# Reshaping an antibody against Cas8c, side chain by side chain

The surface this antibody covers is a stretch of helices and an adjoining loop, where hydrophobic side chains and exposed backbone lie among polar and charged groups. It belongs to the type I-C CRISPR-associated protein Cas8c/Csd1 from Prevotellaceae. All structures and outcomes here are computed, with each replacement judged from a predicted interface and nothing measured.

Target sequence: MNKKIKIMLDESNTNQGYLCGRLFAVLDRIQELAKEKSSIHERYMNAASATPASVFPTILNLSSHHMEKLEGKKNIYEKIKQEIIDKIPAAGFPAHLDLLDQGRFFIGYYHQRQDFFTKKEKENKK

Starting antibody Fv: VH: DVKLVESGGGLVKLGGSLKLSCAASGFLIDQFNLSWVRQTPEKRLELVAVIEVVDGKIYYPDTVKGRFTISRDNAQNTLYLQMSSLKSEDTALYYCARGRPILSNILAYWGQGTTLTVSS VL: DVVMTQTPLSLPVSLGDQASISCRSSQSLLDDLGDTLLHWYLQKPGQSPKLLIYKVSNRASGVPDRFSGSGSGTDFTLKISRVEAEDLGVYFCSQDHKLPLTFGGGTKLEIK

Computed backbone of the complex, before any changes:
């Protein structure tokens, strides 16, 4: 018997790699919606997946400026960002992700990005 | 374990200067909003300064603006409060405090405090 | 500045009593995301303040469920369902909706 597992965003997952990947997807999406030419994922994704503490303060700062350009969508993405940030532990971003958690970073990134387009597809149908 | 330890308090004359330190462990100080909060002899709590992650934004209330400077040394993982032109009203127990979660000013972590006494 | 007003200033109790502390803000603490940015701190004798309740009703880590917060708009209440000796100290409400962060004047919970 072959059961297909539906790939869906796991909003309750507290793994640090997964959370960092989700957050990166949100920040990259905010930049896309702000219509910036540069790409956070092209510049920062490898470092964010390996050494999150060295990168996330920088991309959070960039994102705050991109967010000011998101008129009608600002609160939606700010709320998603806050929900992810609330799950980051007391020690903050990890200095380093091991290879397994780097893999979970990319899973979290993919899951969160897919969720943005799944919701957009439903809205377009209406 | 998140830990904050203040030091550098003491007795200072009116108009004098003093620098307070807050040694942080268990987190990197450039990842969180950090505050100095003082407790007056009347036991009131007052914000003195905050430095935020976003843009390194700094806020001072009018009571200390122009006299106090918050800063941090990321290599030493230490927060500072440089105080000058001290007044009798600045006599207080000074706490270092950290927000939780990231980007928040909900002060979930406090040090033990260090006392400043300003005398004539 | 947002003014935070606490009542009562002193609350004498017997152990096992219910205790109730009020806090009022001079303006709404509701932010753009629907959160109400009202927090409660406990300062036990000889200690630094500790976060007790955040965003009106959420208990901080390690805070027993006999502590509860409620309220909306500008009127807030902290309740202790059954006071224990370890609950004695000074309670402060606080807001971080507008800078500067401001605190209430405190309520001392003490034994009758």
């Amino acid at each position: 018997m072959n059961k297909k597992i539906k790939i869906m965003l796991d909003e309750s997952n507290t793994n640090q790699g997964y959370l960092c990947g989700r957050l990166f997807a949100v920040l990259d999406r905010i930049q896309e919606l702000a219509k910036e030419k540069s790409s956070i994922h092209e510049r920062y994704m490898n470092a964010a997946s390996a050494t999150p503490a060295s990168v996330f303060p920088t991309i959070l700062n960039l994102s705050s400026h991109h967010m000011e350009k998101l008129e009608g969508k600002k609160n939606i993405y700010e709320k998603i960002k806050q929900e992810i940030i609330d799950k980051i532990p007391a020690a903050g971003f990890p200095a380093h992700l091991d290879l397994l958690d780097q893999g979970r970073f990319f899973i979290g990134y993919y899951h969160q990005r897919q969720d943005f387009f799944t919701k957009k597809e439903k809205e377009n149908k209406k | 374990d998140v830990k904050l330890v203040e030091s550098g308090g003491g007795l200072v004359k009116l108009g004098g200067s003093l620098k307070l330190s807050c040694a942080a462990s268990g987190f990197l100080i450039d990842q969180f909003n950090l505050s100095w909060v003082r407790q007056t002899p009347e036991k009131r709590l007052e914000l003195v300064a905050v430095i935020e992650v976003v843009d390194g934004k700094i806020y001072y209330p009018d009571t200390v603006k122009g006299r106090f400077t918050i800063s941090r040394d990321n290599a030493q993982n230490t927060l500072y409060l440089q105080m000058s032109s001290l007044k009798s009203e600045d006599t207080a127990l000074y706490y270092c405090a950290r927000g939780r979660p990231i980007l928040s000013n909900i002060l979930a972590y406090w040090g033990q405090g260090t006392t400043l006494t300003v005398s004539s | 500045d947002v003014v935070m007003t606490q009542t009562p200033l002193s609350l004498p109790v017997s152990l096992g009593d219910q205790a109730s502390i009020s806090c009022r803000s001079s303006q709404s603490l509701l932010d753009d995301l629907g959160d109400t940015l009202l927090h409660w701190y406990l300062q036990k004798p000889g200690q630094s303040p500790k976060l007790l309740i955040y965003k009106v009703s959420n208990r901080a880590s390690g805070v027993p469920d006999r502590f509860s917060g409620s309220g909306s708009g500008t009127d807030f209440t902290l309740k202790i369902s059954r006071v224990e000796a370890e609950d004695l100290g000074v309670y402060f409400c606080s807001q971080d909706h507008k800078l500067p962060l401001t605190f209430g004047g405190g309520t001392k919970l003490e034994i009758k």

Numbering runs sequentially along each chain. Each mutant is built on, and compared with, the best design so far.

## 1. Heavy-chain Asp55→Leu and Leu103→Phe

Computationally, this pair binds less favorably than the starting design. In CDR-H2, Leu55 keeps a backbone hydrogen bond to target Asn61 but loses the aspartate's side-chain bonds to Asn61 and His65, packing against the histidine instead. In CDR-H3, Phe103 adds target Leu60 to the existing Ile85 contact. Either replacement could be responsible.

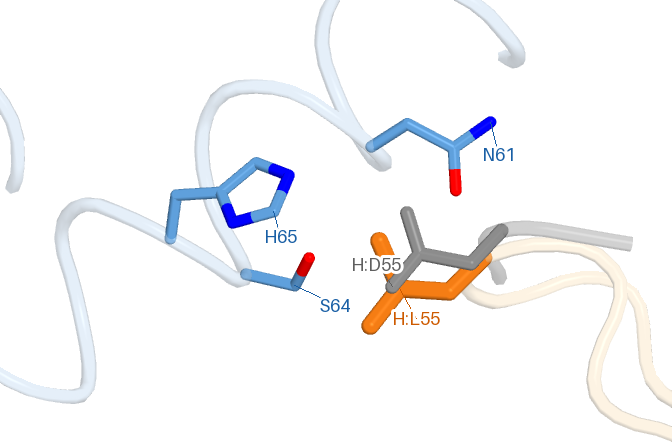
Heavy-chain Asp55→Leu beside target Asn61, Ser64 and His65, with the old side chain gray, the new one orange and target residues blue. The close-ups each come from a single predicted structure, whose polar contacts are dashed; a bond that most other predictions lack is treated as absent in the text.

## 2. Heavy-chain Phe32→Tyr

The prediction for Phe32→Tyr is severely impaired binding. This CDR-H1 phenylalanine rests against Ala91 and Gly92 in the target loop. The mutant cannot be placed reliably, so a poor fit for the added hydroxyl is only an inference.

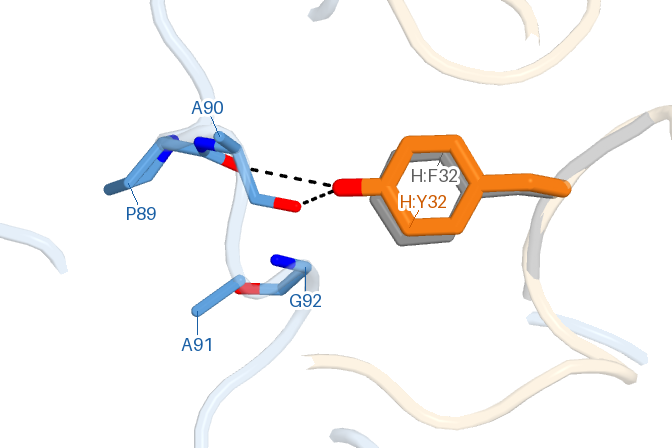
Heavy-chain Phe32→Tyr beside target Pro89, Ala90, Ala91 and Gly92.

## 3. Heavy-chain Ile102→Pro and light-chain Asp32→Asn

The expected consequence is stronger binding, and both replacements carry forward. Ile102 contacts target Ile85 and Phe93, whereas Pro102 meets Ile85 and Ile88 and may stiffen CDR-H3. In CDR-L1, Asp32 only grazes target Asn75, while the neutral Asn32 hydrogen-bonds to it through both backbone and side chain. Their contributions cannot be separated.

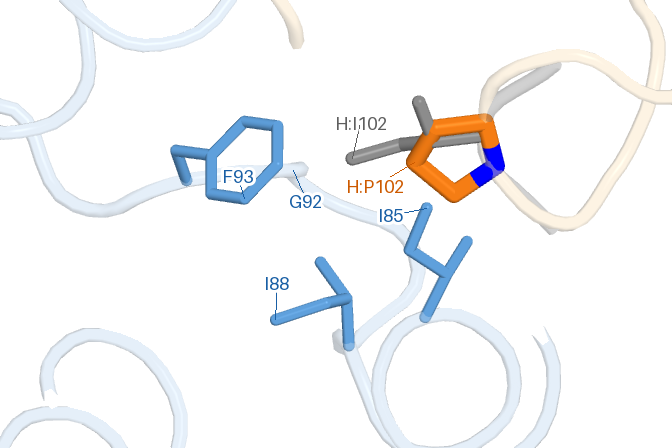
Heavy-chain Ile102→Pro beside target Ile85, Ile88, Gly92 and Phe93.

## 4. Heavy-chain Gln31→Leu and Arg98→Ser

In the model, this mutant binds far less favorably than the best design so far and finds no dependable pose. Gln31 hydrogen-bonds to the backbone of target Phe93, and Arg98 to that of Ala90. Leucine cannot make such a bond and serine is probably too short, so two ties to the loop may go at once.

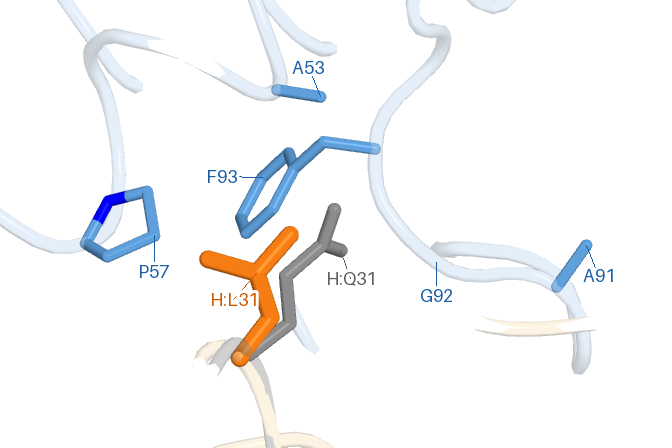
Heavy-chain Gln31→Leu, laid onto the earlier design's pose, beside target Ala53, Pro57, Ala91, Gly92 and Phe93.

## 5. Heavy-chain Leu103→Tyr

Modelling Leu103→Tyr gives sharply impaired binding. Leucine sits against target Ile85, but with tyrosine the binding position becomes uncertain. A large, rigid ring may not fit here, which would also suit the result with Phe103.

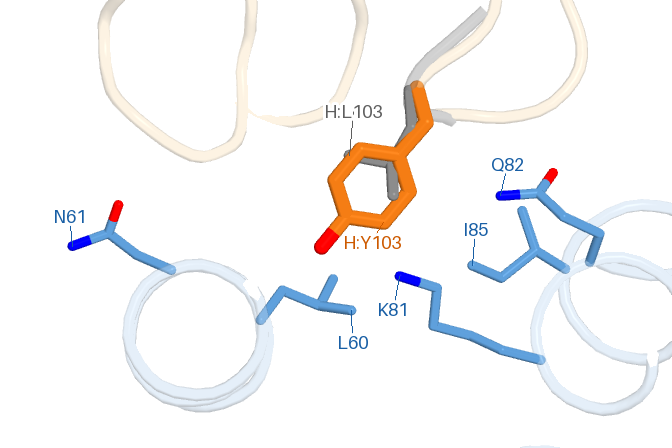
Heavy-chain Leu103→Tyr beside target Leu60, Asn61, Lys81, Gln82 and Ile85.

## 6. Heavy-chain Pro101→Ser

The predicted consequence of Pro101→Ser is strengthened binding, and the serine stays. Proline simply packs against target Ile85 and Asp86. Serine retains the Ile85 contact and hydrogen-bonds to Asp86, probably rewarding a small donor next to that carboxylate.

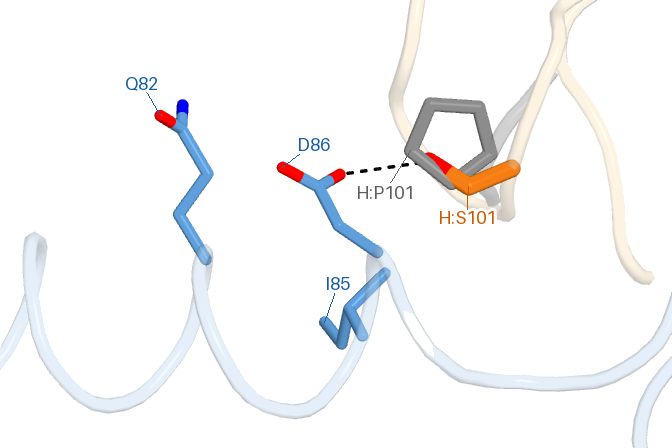
Heavy-chain Pro101→Ser beside target Gln82, Ile85 and Asp86.

## 7. Heavy-chain Leu103→Tyr and light-chain Leu33→Ala

Computationally, this combination binds much less favorably. Where Leu103 now makes only glancing contacts, Tyr103 packs against target Leu60 and Ile85 and bonds to the Leu60 backbone. However, Ala33 trades the leucine's contacts with target Asn75 and Glu78 for Lys79, and light-chain Asn32 loses a bond to Asn75. Tyrosine already fares badly alone, so the alanine's share is unclear.

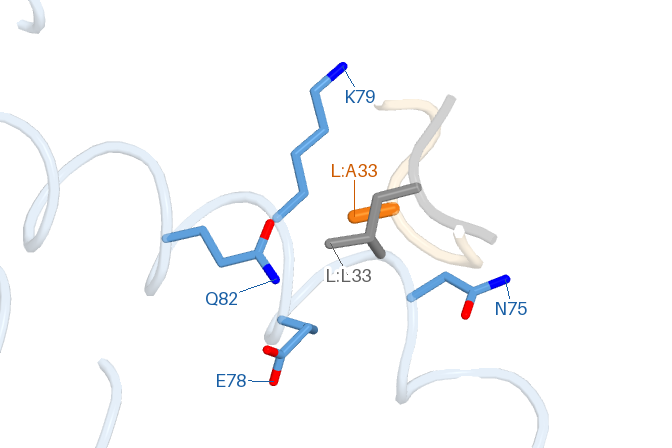
Light-chain Leu33→Ala beside target Asn75, Glu78, Lys79 and Gln82.

## 8. Heavy-chain Asp30→Leu and Gln31→Phe

The model reports greatly impaired binding, with no settled arrangement of the complex. Asp30 merely brushes target Pro57, whereas Gln31 packs against Phe93 and bonds to its backbone. Phenylalanine cannot supply that bond, making it the likelier cause, though neither change is isolated.

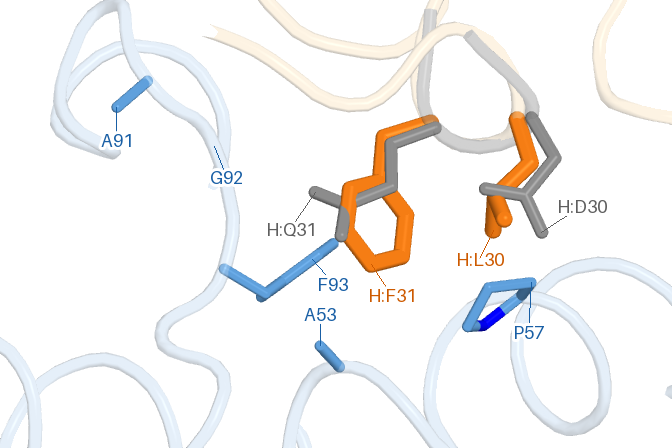
Heavy-chain Gln31→Phe and Asp30→Leu beside target Ala53, Pro57, Ala91, Gly92 and Phe93.

## 9. Heavy-chain Asp30→Asn and Val54→Ile

The computed consequence is stronger binding, and this becomes the best design so far. Asn30 sheds a charge but stays at the fringe of target Pro57. Ile54, one carbon larger than valine, keeps the contact with target Ser64 and also reaches Leu60. That added hydrophobic packing is a plausible explanation, although Asn30 may contribute.

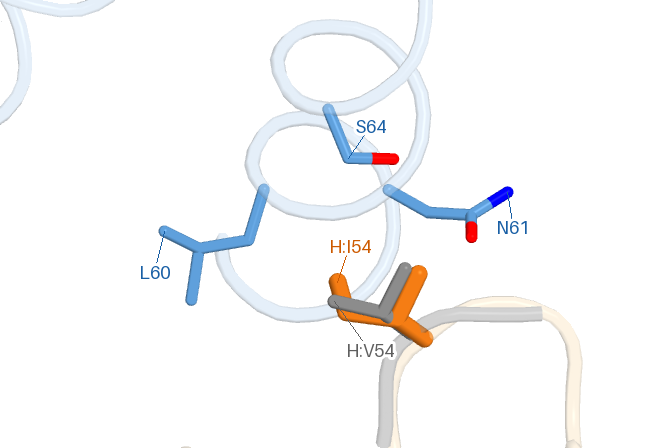
Heavy-chain Val54→Ile beside target Leu60, Asn61 and Ser64.

## 10. Heavy-chain Asp55→Leu

In the model, the antibody carrying Asp55→Leu binds comparably to the best design so far, so Asp55 remains. Again the backbone bond to target Asn61 survives, and packing against His65 replaces the side-chain bonds. The even trade points toward Phe103 as the problem in the first mutant, though the background has since changed.

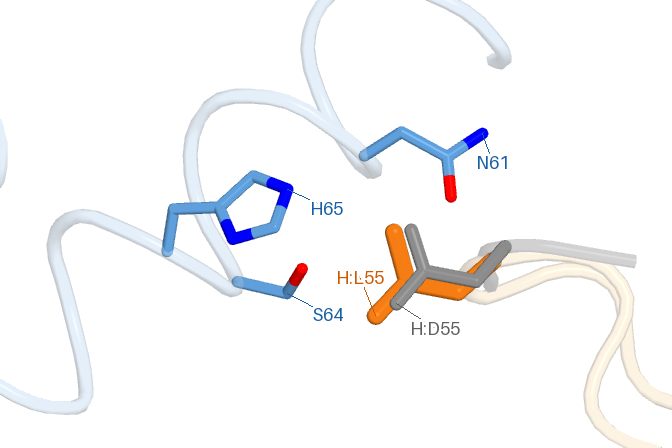
Heavy-chain Asp55→Leu beside target Asn61, Ser64 and His65.

## 11. Heavy-chain Leu34→Met

The prediction for Leu34→Met is essentially unaltered binding, and it is not adopted. Neither hydrophobic side chain makes lasting contact with the target from this CDR-H1 position.

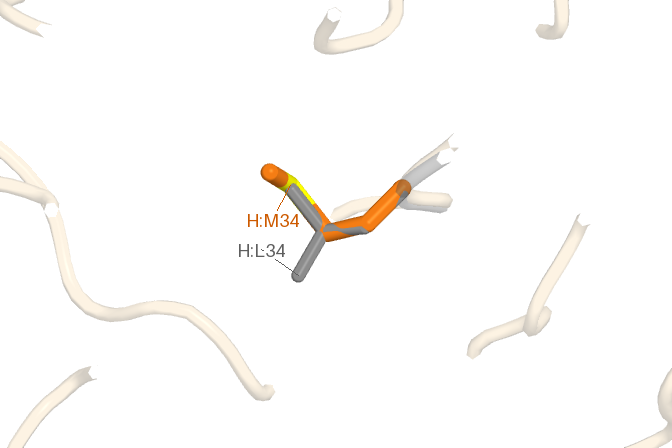
Heavy-chain Leu34→Met, with no target residue close enough to draw.

## 12. Heavy-chain Arg98→Thr and Tyr109→Phe

The expected consequence is greatly weakened binding. Phe109 packs against target Ala90, which tyrosine only skims, but Thr98 loses the arginine's bond to the Ala90 backbone. Heavy-chain Leu103 also slips off target Ile85. Both mutants that shorten Arg98 fare badly, suggesting its reach matters, though each carries a second replacement.

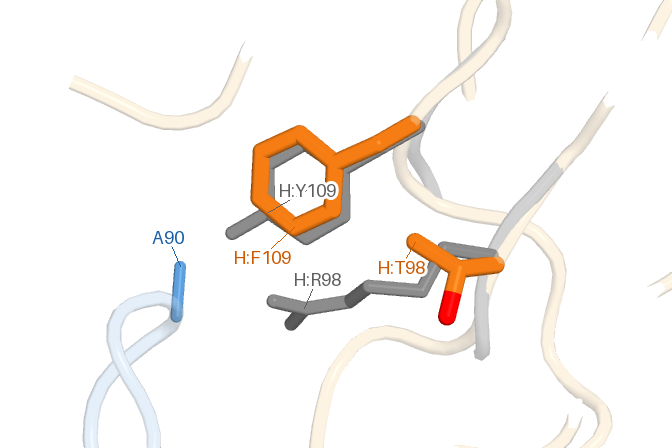
Heavy-chain Tyr109→Phe and Arg98→Thr beside target Ala90.

## 13. Light-chain Asp35→Phe

Computationally, Asp35→Phe binds about as well as the best design so far and is left behind. The CDR-L1 aspartate hardly reaches target Gln82, while phenylalanine lies against both Lys79 and Gln82. Covering these polar side chains with a ring apparently gains little.

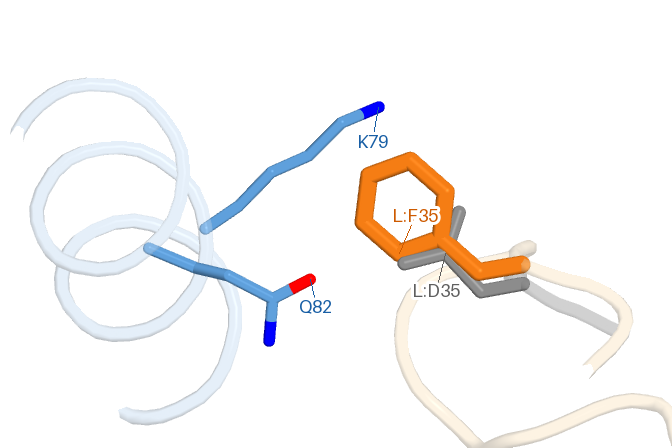
Light-chain Asp35→Phe beside target Lys79 and Gln82.

## 14. Heavy-chain Phe32→Tyr and light-chain Asn32→Ser

Modelling this pair gives impaired binding. Tyr32 bonds to the backbone of target Pro89, Ala90 and Gly92 but gives up packing on Ala91, and heavy-chain Pro102 loses target Ile88. Light-chain Ser32 keeps only the backbone bond to target Asn75. Tyrosine's new bonds may come at the cost of a snug fit, and the serine could add to the loss.

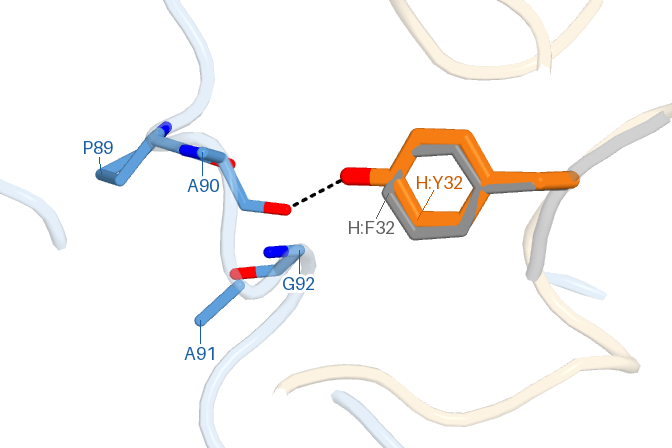
Heavy-chain Phe32→Tyr beside target Pro89, Ala90, Ala91 and Gly92.

## 15. Heavy-chain Arg100→Thr

The predicted consequence of Arg100→Thr is preserved binding, so the best design so far stands. Threonine loses the arginine's salt bridge to target Asp86, and light-chain Lys55 loses its hydrogen bond to target Gln82. The contacts do not explain why this costs so little.

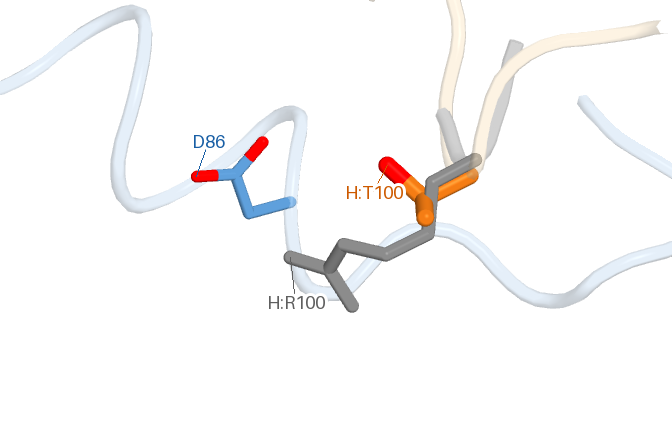
Heavy-chain Arg100→Thr beside target Asp86.

## 16. Heavy-chain Ser101→Lys and light-chain Asn32→His

In the model, this mutant binds comparably, and neither replacement is kept. Lys101 exchanges serine's contacts for packing on target Asp86 and bonds to the backbone of Asp86 and Ile88. His32 moves its side-chain bond from target Asn75 to Glu78. Meanwhile, heavy-chain Pro102 and Leu103 lose target Ile88 and Ile85 respectively, and light-chain Lys55 loses its salt bridge to Asp86. Gains and losses may cancel.

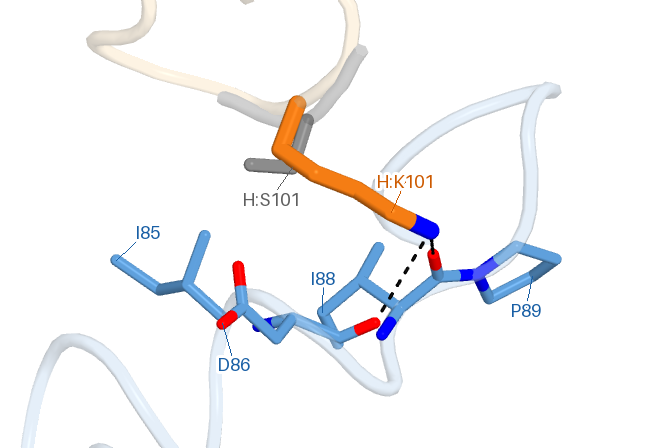
Heavy-chain Ser101→Lys beside target Ile85, Asp86, Ile88 and Pro89.

## 17. Heavy-chain Gln31→Arg

The prediction for Gln31→Arg is severely impaired binding. Arginine abandons target Gly92 and Phe93, instead bonding to the Ala53 backbone and packing against Pro57. Together with the leucine and phenylalanine mutants, this suggests that the site needs glutamine's particular length and hydrogen bonding.

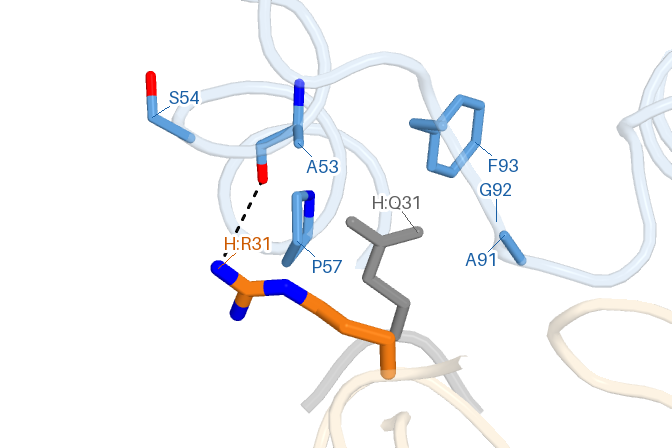
Heavy-chain Gln31→Arg beside target Ala53, Ser54, Pro57, Ala91, Gly92 and Phe93.

## What this target wants

The best design overall is mutant 9, which combines heavy-chain Asp30→Asn, Val54→Ile, Pro101→Ser and Ile102→Pro with light-chain Asp32→Asn. It is predicted to bind far better than the starting antibody, with a confidently modelled interface.

Final sequence: VH: DVKLVESGGGLVKLGGSLKLSCAASGFLINQFNLSWVRQTPEKRLELVAVIEVIDGKIYYPDTVKGRFTISRDNAQNTLYLQMSSLKSEDTALYYCARGRSPLSNILAYWGQGTTLTVSS VL: DVVMTQTPLSLPVSLGDQASISCRSSQSLLDNLGDTLLHWYLQKPGQSPKLLIYKVSNRASGVPDRFSGSGSGTDFTLKISRVEAEDLGVYFCSQDHKLPLTFGGGTKLEIK

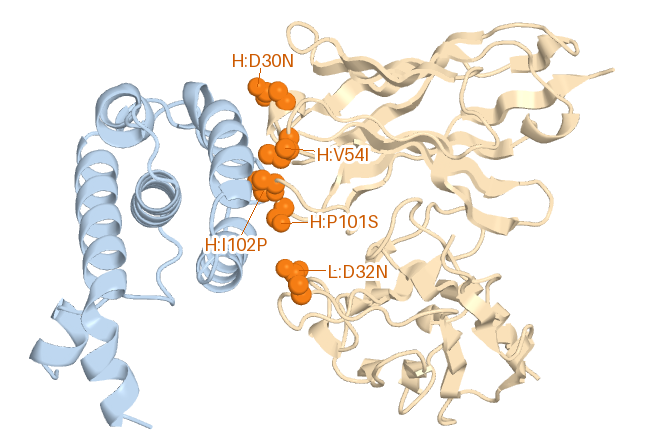
The whole final complex, with the target pale blue, the antibody pale orange and side chains that differ from the start as orange spheres.

At the target loop from Ala90 to Phe93, the predictions favor heavy-chain Gln31 and probably Arg98 for bonding to the backbone, with Phe32 for packing. Heavy-chain Val2 and Phe27 also cover this loop but are untested.

Along the helices, they favor nonaromatic hydrophobic side chains: heavy-chain Ile54 at target Leu60, and Pro102 and Leu103 around Ile85. Polar target residues suit neutral hydrogen-bonding partners, with heavy-chain Ser101 at Asp86 and light-chain Asn32 at Asn75, next to the packing of light-chain Leu33. Among the retained replacements, only Ser101 shows its benefit alone.

Heavy-chain positions 34, 55 and 100 and light-chain position 35 tolerate the alternatives tried. The predictions discourage replacing heavy-chain Gln31, shortening Arg98, adding a hydroxyl to Phe32 or putting an aromatic ring at position 103, even where the change brings new contacts.